Scientist: The target is a macro domain-containing protein from Micromonosporaceae: MHSATEDRSELLRACYQNSLRVADGLGAETIAFPLISAGIYRWPVDDAVRQALTVLRTAETDHLRTAYLVLFGPEVAATARTVAGV

The starting minibinder is: SEKGRPDVVIKDAAVDDKVTVLFALPGDDHIPVFDFEAFSGSEDALEKQKELIKKMKENLKKNPDLPEKNRKAYEAFIESLEKLVEASQ

Computed backbone of the complex, before any changes:
């Protein structure tokens, strides 16, 4: 049995996985994501970014070549870049 | 035919910018695009995501000619977002 925290992490990753599948299936070359969990689940920003990157950095796509992760605010963006190592 | 791995780019949106969340769907303006306001961290973001889910379901009904593969992908996405929203209440 998974913990409630890990169950929500799996659902969050599924949101990214399925939206990539939608966009790639329609031939899109680019997609832009927010932090899907930001603010509404009281998710720590660093973990939310890690969940997104886990999916985005391991994706294999037919058409998608660029995935943007769009952050609202310089503090959030700085945290995201630190987590991404950029 | 050739699979690849997308480049992942961190982009900073200014707090007061309007940014449309793009499912970059070529030639189909009727499929819902993520509303960044629904994911901006506002107090009503969860309710806005519920409205987005409702709108996506309605748009699927309005598009009966969507190829089955694309329809299944949209349904899977809607279901995953719906489950995440429900688990977060």
């Amino acid at each position: 049995m998974h913990s409630a925290t890990e169950d929500r992490s799996e659902l969050l990753r599924a949101c990214y996985q399925n939206s990539l599948r939608v966009a790639d299936g329609l031939g899109a070359e680019t997609i832009a994501f927010p932090l899907i969990s930001a603010g509404i689940y009281r998710w720590p920003v660093d973990d939310a970014v890690r969940q997104a990157l886990t999916v985005l950095r391991t994706a294999e796509t037919d058409h998608l070549r660029t995935a943007y992760l769009v952050l609202f605010g310089p503090e959030v963006a700085a945290t995201a870049r630190t987590v991404a190592g950029v | 035919s050739e699979k690849g791995r997308p480049d992942v780019v961190i982009k900073d949106a200014a707090v007061d910018d309007k940014v449309t969340v793009l499912f970059a769907l070529p030639g189909d303006d009727h499929i819902p695009v993520f509303d960044f306001e629904a994911f901006s961290g506002s107090e009503d973001a969860l309710e806005k995501q519920k409205e987005l889910i409702k709108k996506m379901k309605e748009n699927l009904k309005k598009n009966p000619d969507l190829p089955e593969k694309n329809r299944k992908a949209y349904e899977a996405f809607i279901e995953s977002l719906e489950k995440l929203v429900e688990a977060s209440q």

All structures and binding outcomes here are computed, not measured.

What does the first round's swap, A45L, do?

Colleague: Computed binding goes down sharply. In the binder's first helix, A45 rests against target I40, whereas leucine only grazes target S37 and G39. The spot probably lacks room for it.

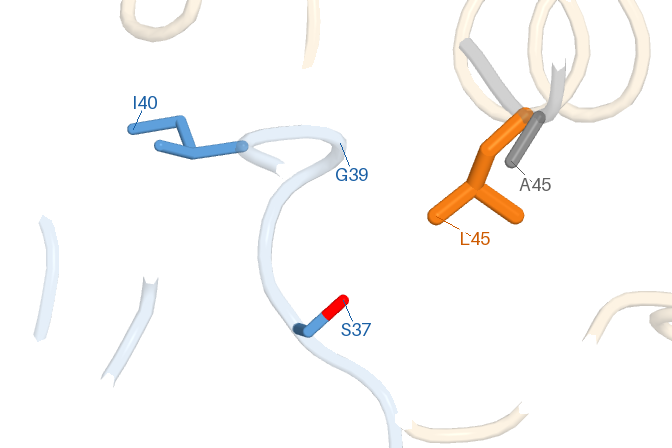
A45L near target S37, G39 and I40, with the old side chain gray, the new one orange and target residues blue. Here and below, any dashes link polar atoms that lie close in one sampled model; the discussion ignores those that don't recur across predictions.

Scientist: What about L22M with A76L?

Colleague: The pair is predicted to be very damaging. Binder loop residue 22 goes from no stable contact to brushing target A32. In the second helix, position 76 loses its backbone hydrogen bond to target N18, merely skimming N18 and R21. Either swap could be responsible.

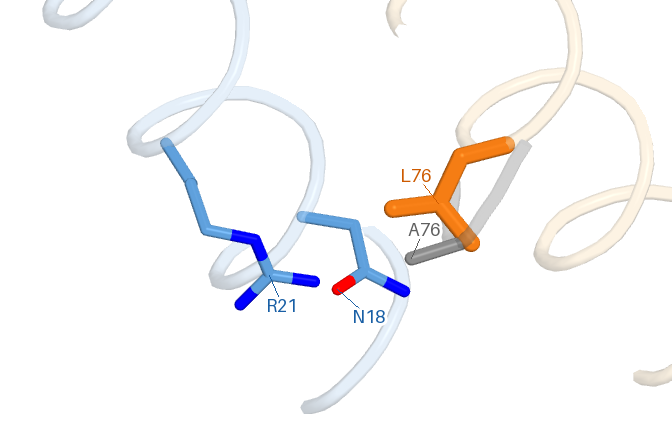
A76L beside target N18 and R21.

Scientist: And A87T, near that helix's end?

Colleague: It is predicted to bind more weakly. Both residues touch target R8, so the local contacts don't explain it, though threonine generally suits helices less than alanine.

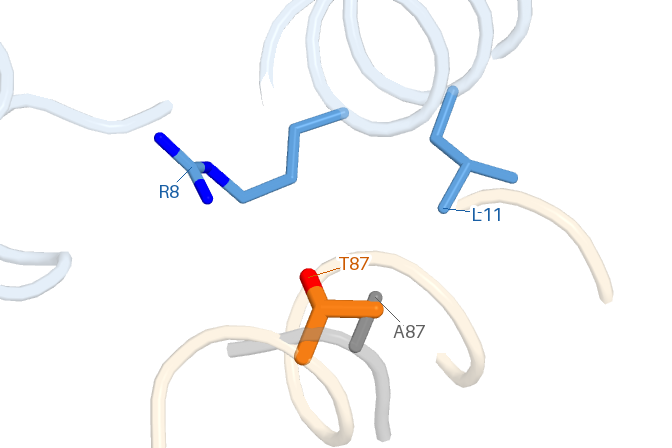
A87T with target R8 and L11.

Scientist: How does N70F fare?

Colleague: Computed binding goes down. The binder's helical N70 hydrogen-bonds to the backbone of target G25 and touches L26. Phenylalanine contacts both without that bond, and may be too bulky here.

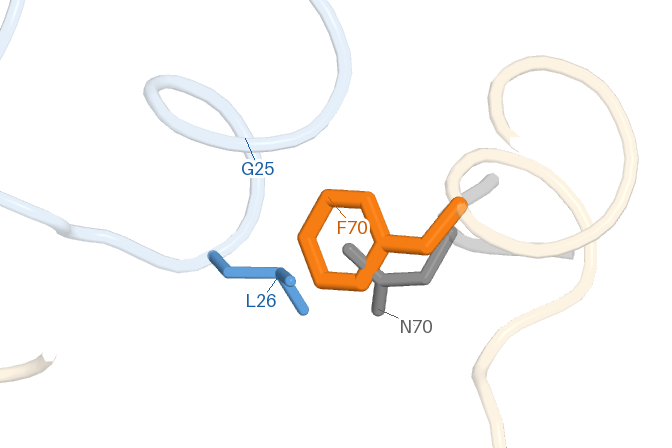
N70F beside target G25 and L26.

Scientist: Suppose N70S comes with F34I?

Colleague: Together they are predicted to be tolerated, with no gain. Binder loop residue 34 shifts from target I36 to F33 and P34. Serine keeps target L26 but also loses the G25 bond, so that bond seems dispensable, unless F34I compensates.

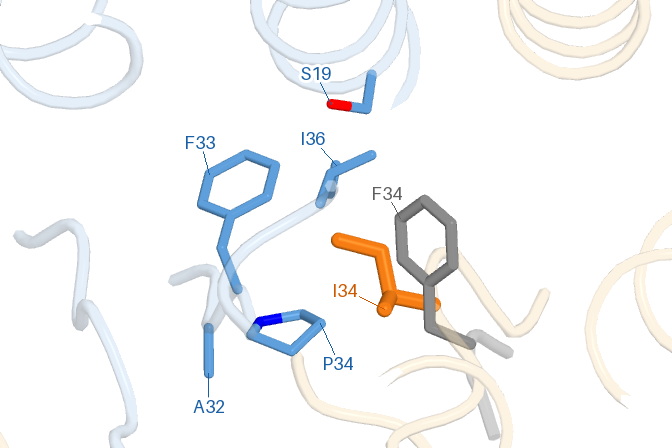
F34I among target S19, A32, F33, P34 and I36.

Scientist: What does A76L do alone?

Colleague: It is predicted to be damaging, though less so than with L22M. Leucine leans against target N18, but the backbone hydrogen bond disappears. A small residue may let the helix approach more closely.

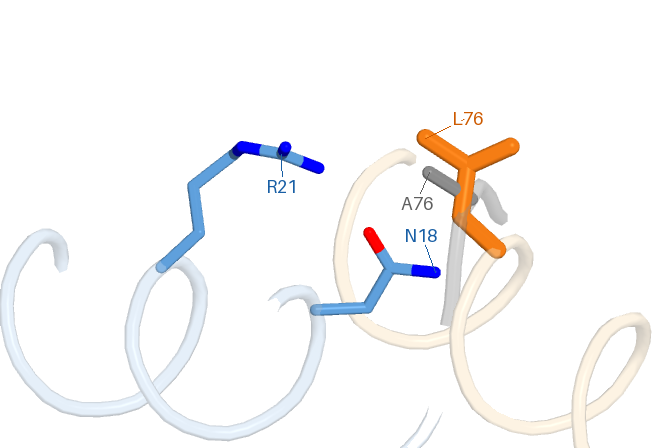
A76L with target N18 and R21.

Scientist: The next round pairs R5K and G41Q. What happens?

Colleague: The variant is predicted to bind more weakly. Binder residue 5 gives up target R57 for a glancing contact with A59, while loop residue 41 moves from brushing target A38 and G39 to meeting V45. The salt bridge from binder K3 to target D62 also goes. Neither swap can be singled out.

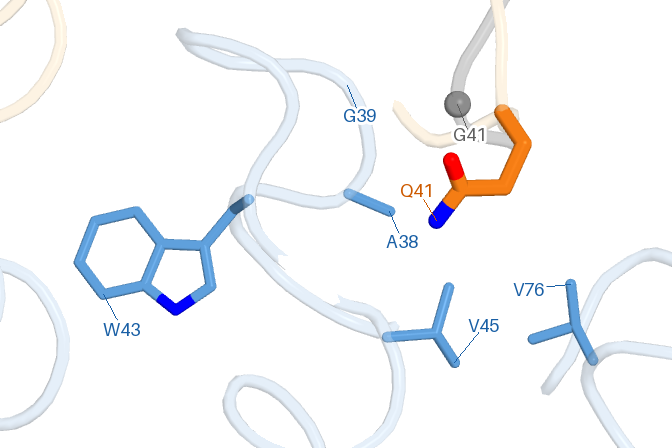
G41Q near target A38, G39, W43 and V45, with the old binder overlaid on the new pose.

Scientist: And A24S, in a binder loop?

Colleague: Computed binding goes down. Alanine has no lasting contact, while serine makes backbone hydrogen bonds with target E29 and T30 and a side-chain bond to T30. Binder P6 loses target T61, but the contacts offer no clear explanation.

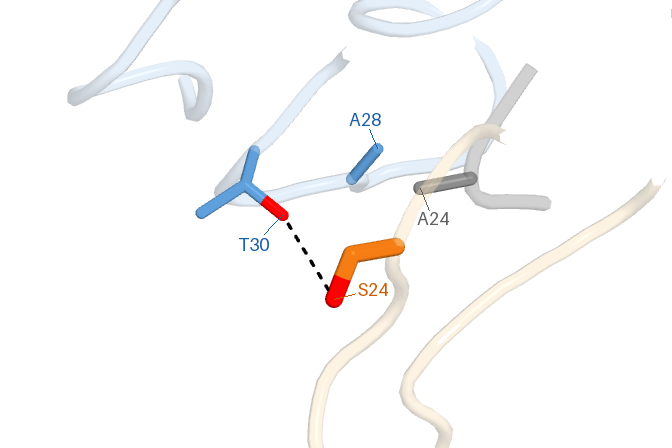
A24S beside target A28 and T30.

Scientist: What comes of L84I?

Colleague: That swap is predicted to be damaging. From the binder's second helix, L84 nestles among target L11, L12, C15 and Y41. Isoleucine is equally hydrophobic but loses Y41, suggesting that shape matters here.

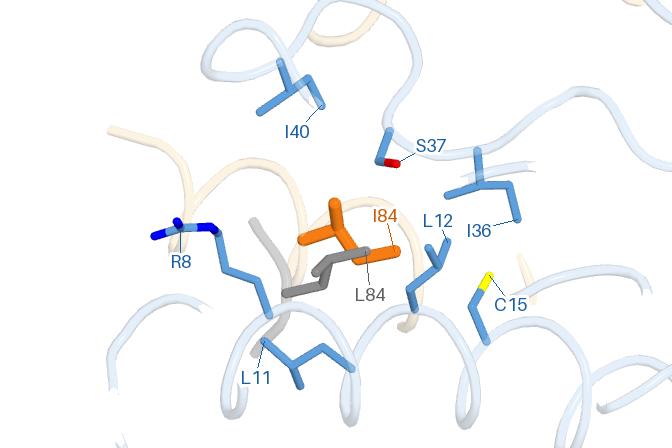
L84I among target L11, L12, C15 and I40.

Scientist: How about V9H with K83M?

Colleague: This version is predicted to bind more weakly. Binder strand residue 9 keeps its backbone bonds to target A67 and L69 and its contact with Y68, and helix residue 83 still touches target L11. Those unchanged contacts leave the drop unexplained.

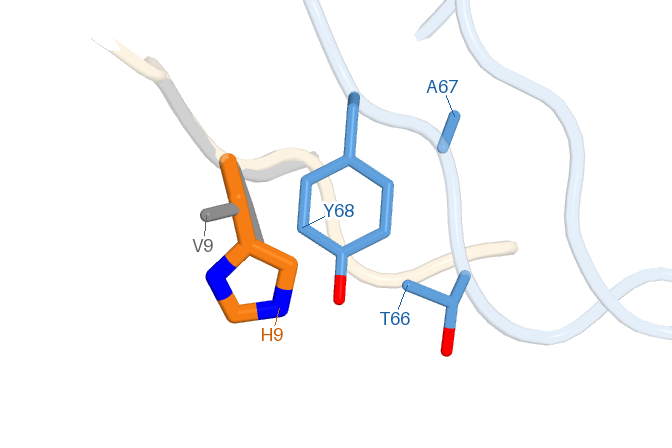
V9H alongside target T66, A67 and Y68.

Scientist: And F36K?

Colleague: Computed binding stays about level. The binder's loop phenylalanine covers target F33, P34, V70 and F72, while lysine retains only F72. New hydrogen bonds, from binder D12 and Q49 to the backbone of target G73 and S37 respectively, may compensate.

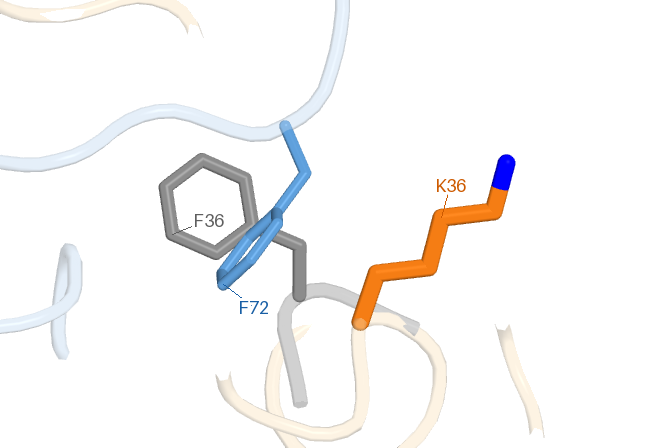
F36K by target F72, with the old binder overlaid on the new pose.

Scientist: What if K11L accompanies L84F?

Colleague: Computed binding goes down steeply. Binder strand residue 11 keeps its contacts with target Y68 through L71. F84 trades target Y41 for I36, S37, A38 and W43, while binder I10 loses target L69. The ring may be wedging the partners out of alignment, although K11L could contribute.

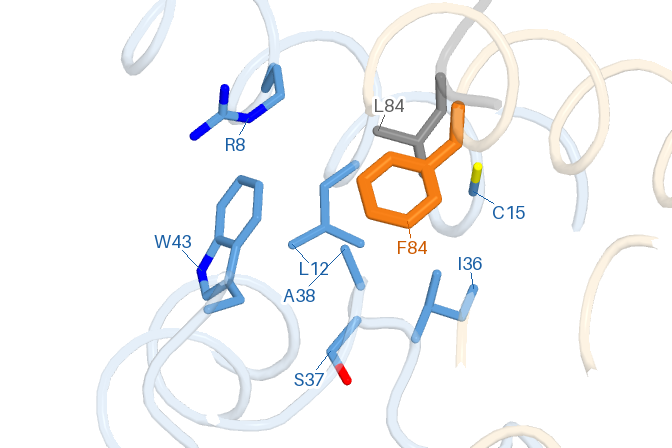
L84F among target L12, C15, I36, S37, A38 and W43.

Scientist: What does A13L do, just past the binder's strand?

Colleague: It is predicted to be damaging. Leucine keeps the backbone bond to target L71 and the F72 contact, and adds V70. Farther away, binder N70 loses its bond to target G25 and binder Y74 leaves target V22, so the bulk may shift the pose.

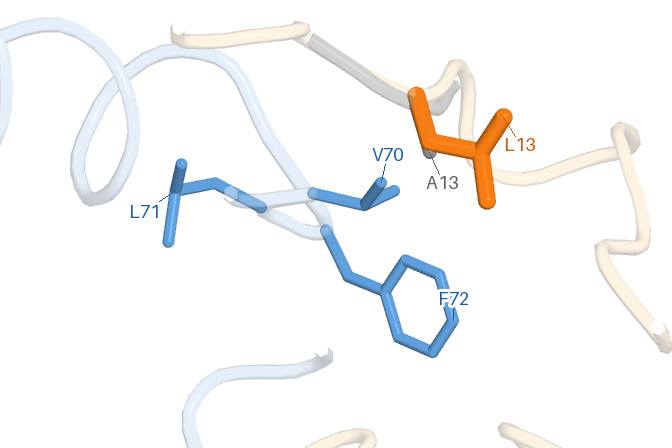
A13L beside target V70, L71 and F72.

Scientist: And G4K with F23S?

Colleague: The combination is predicted to be advantageous and becomes the parent sequence. Binder loop residue 4 keeps its backbone bonds to target T61 and now lies against R65, despite their like charges. Residue 23, also in a loop, lets go of target S19 and I31. These contacts don't explain the gain or show which swap earns it. Binder Q49 loses its hydrogen bond to target Y41, as in many earlier rounds, so that bond looks nonessential.

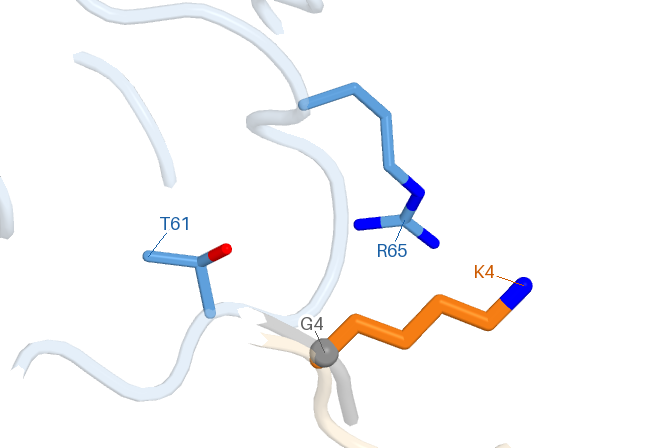
G4K next to target T61 and R65.

Scientist: On that parent sequence, how does L84N fare?

Colleague: It is predicted to be severely damaging. Here binder L84 contacts target L11, L12, C15 and A38. With asparagine the complex can't be placed reliably, so its contacts are unknown. Burying a polar amide in this greasy patch is probably costly.

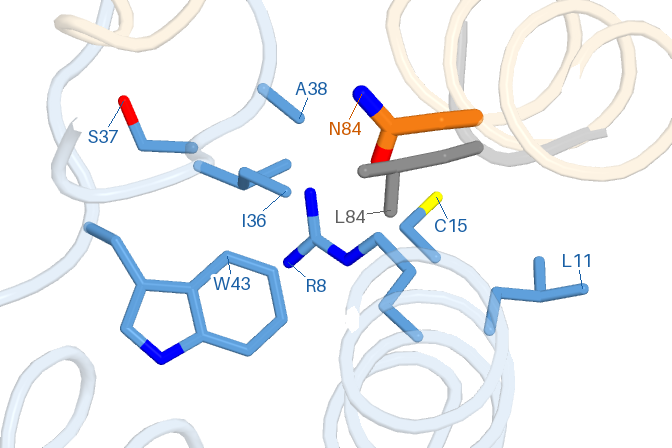
L84N near target L11, C15 and A38, with the variant overlaid on the parent's pose.

Scientist: What about F77L, in the same helix?

Colleague: It is predicted to bind more tightly, so it joins the parent sequence. Phenylalanine touches target C15, N18 and S19, whereas leucine exchanges C15 for V22. The smaller hydrophobic side chain may fit better against the target's helix.

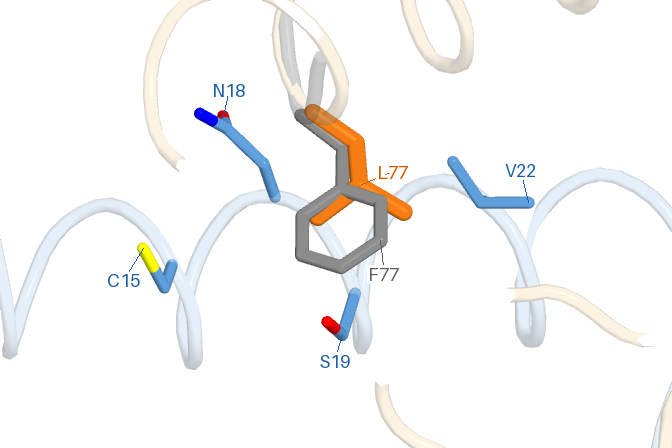
F77L facing target C15, N18, S19 and V22.

Scientist: And V9E with L81F?

Colleague: They are predicted to be tolerated, leaving the parent sequence as it is. Binder E9 preserves the strand pairing and the contact with target Y68, adding T66. Binder F81 keeps target C15 and reaches I36. The added contacts bring no evident benefit.

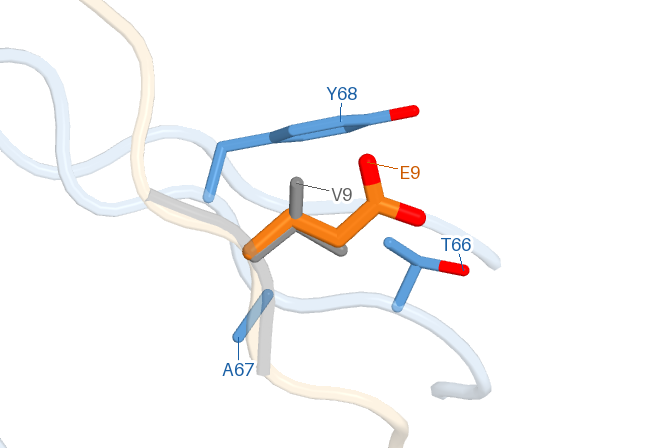
V9E alongside target T66, A67 and Y68.

Scientist: What does S40K do?

Colleague: Computed binding is essentially unchanged, and the swap isn't kept. The binder's loop serine has no persistent partner, while lysine reaches target F72, perhaps too peripheral a contact to matter.

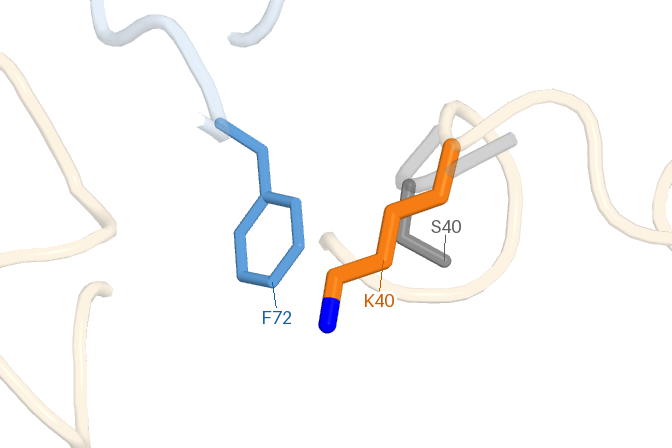
S40K near target F72.

Scientist: Which design is best overall?

Colleague: The one carrying G4K, F23S and F77L, which has a confidently modeled interface and is predicted to bind more tightly than the start: SEKKRPDVVIKDAAVDDKVTVLSALPGDDHIPVFDFEAFSGSEDALEKQKELIKKMKENLKKNPDLPEKNRKAYEALIESLEKLVEASQ

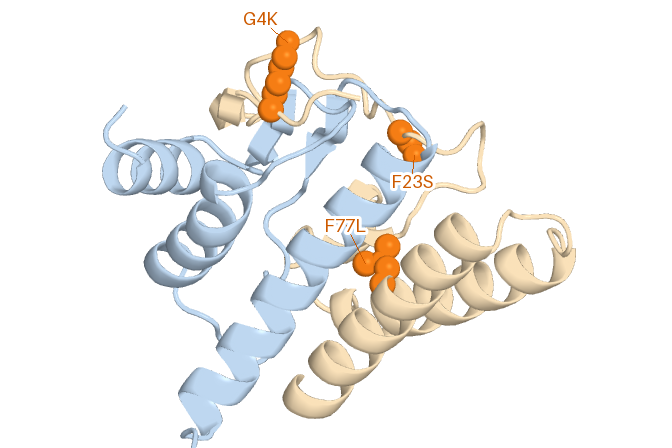
The final complex, with the target pale blue, the binder pale orange and changed side chains as orange spheres.

Scientist: So what does this target want from a binder?

Colleague: The predictions favor a strand and a helix working together. Binder residues 7 to 13 pair through their backbone with target R65 to L71, with hydrophobic V8 and I10 against target L56 and L69 respectively. Just before them, binder K3 forms a salt bridge with target D62.

Along the binder's second helix, the predictions favor leucine at 77, against target N18, S19 and V22, and especially at 84, against target L11, L12 and C15. Binder S80 supplies a hydrogen bond to target N18. Alanine is preferred over the replacements tried at binder 13, 45, 76 and 87, while loop positions 36 and 40 accept lysine.

They argue against enlarging those alanines, an aromatic ring at binder 70, and a polar or beta-branched residue at 84. Fit appears to matter more than simply adding contacts.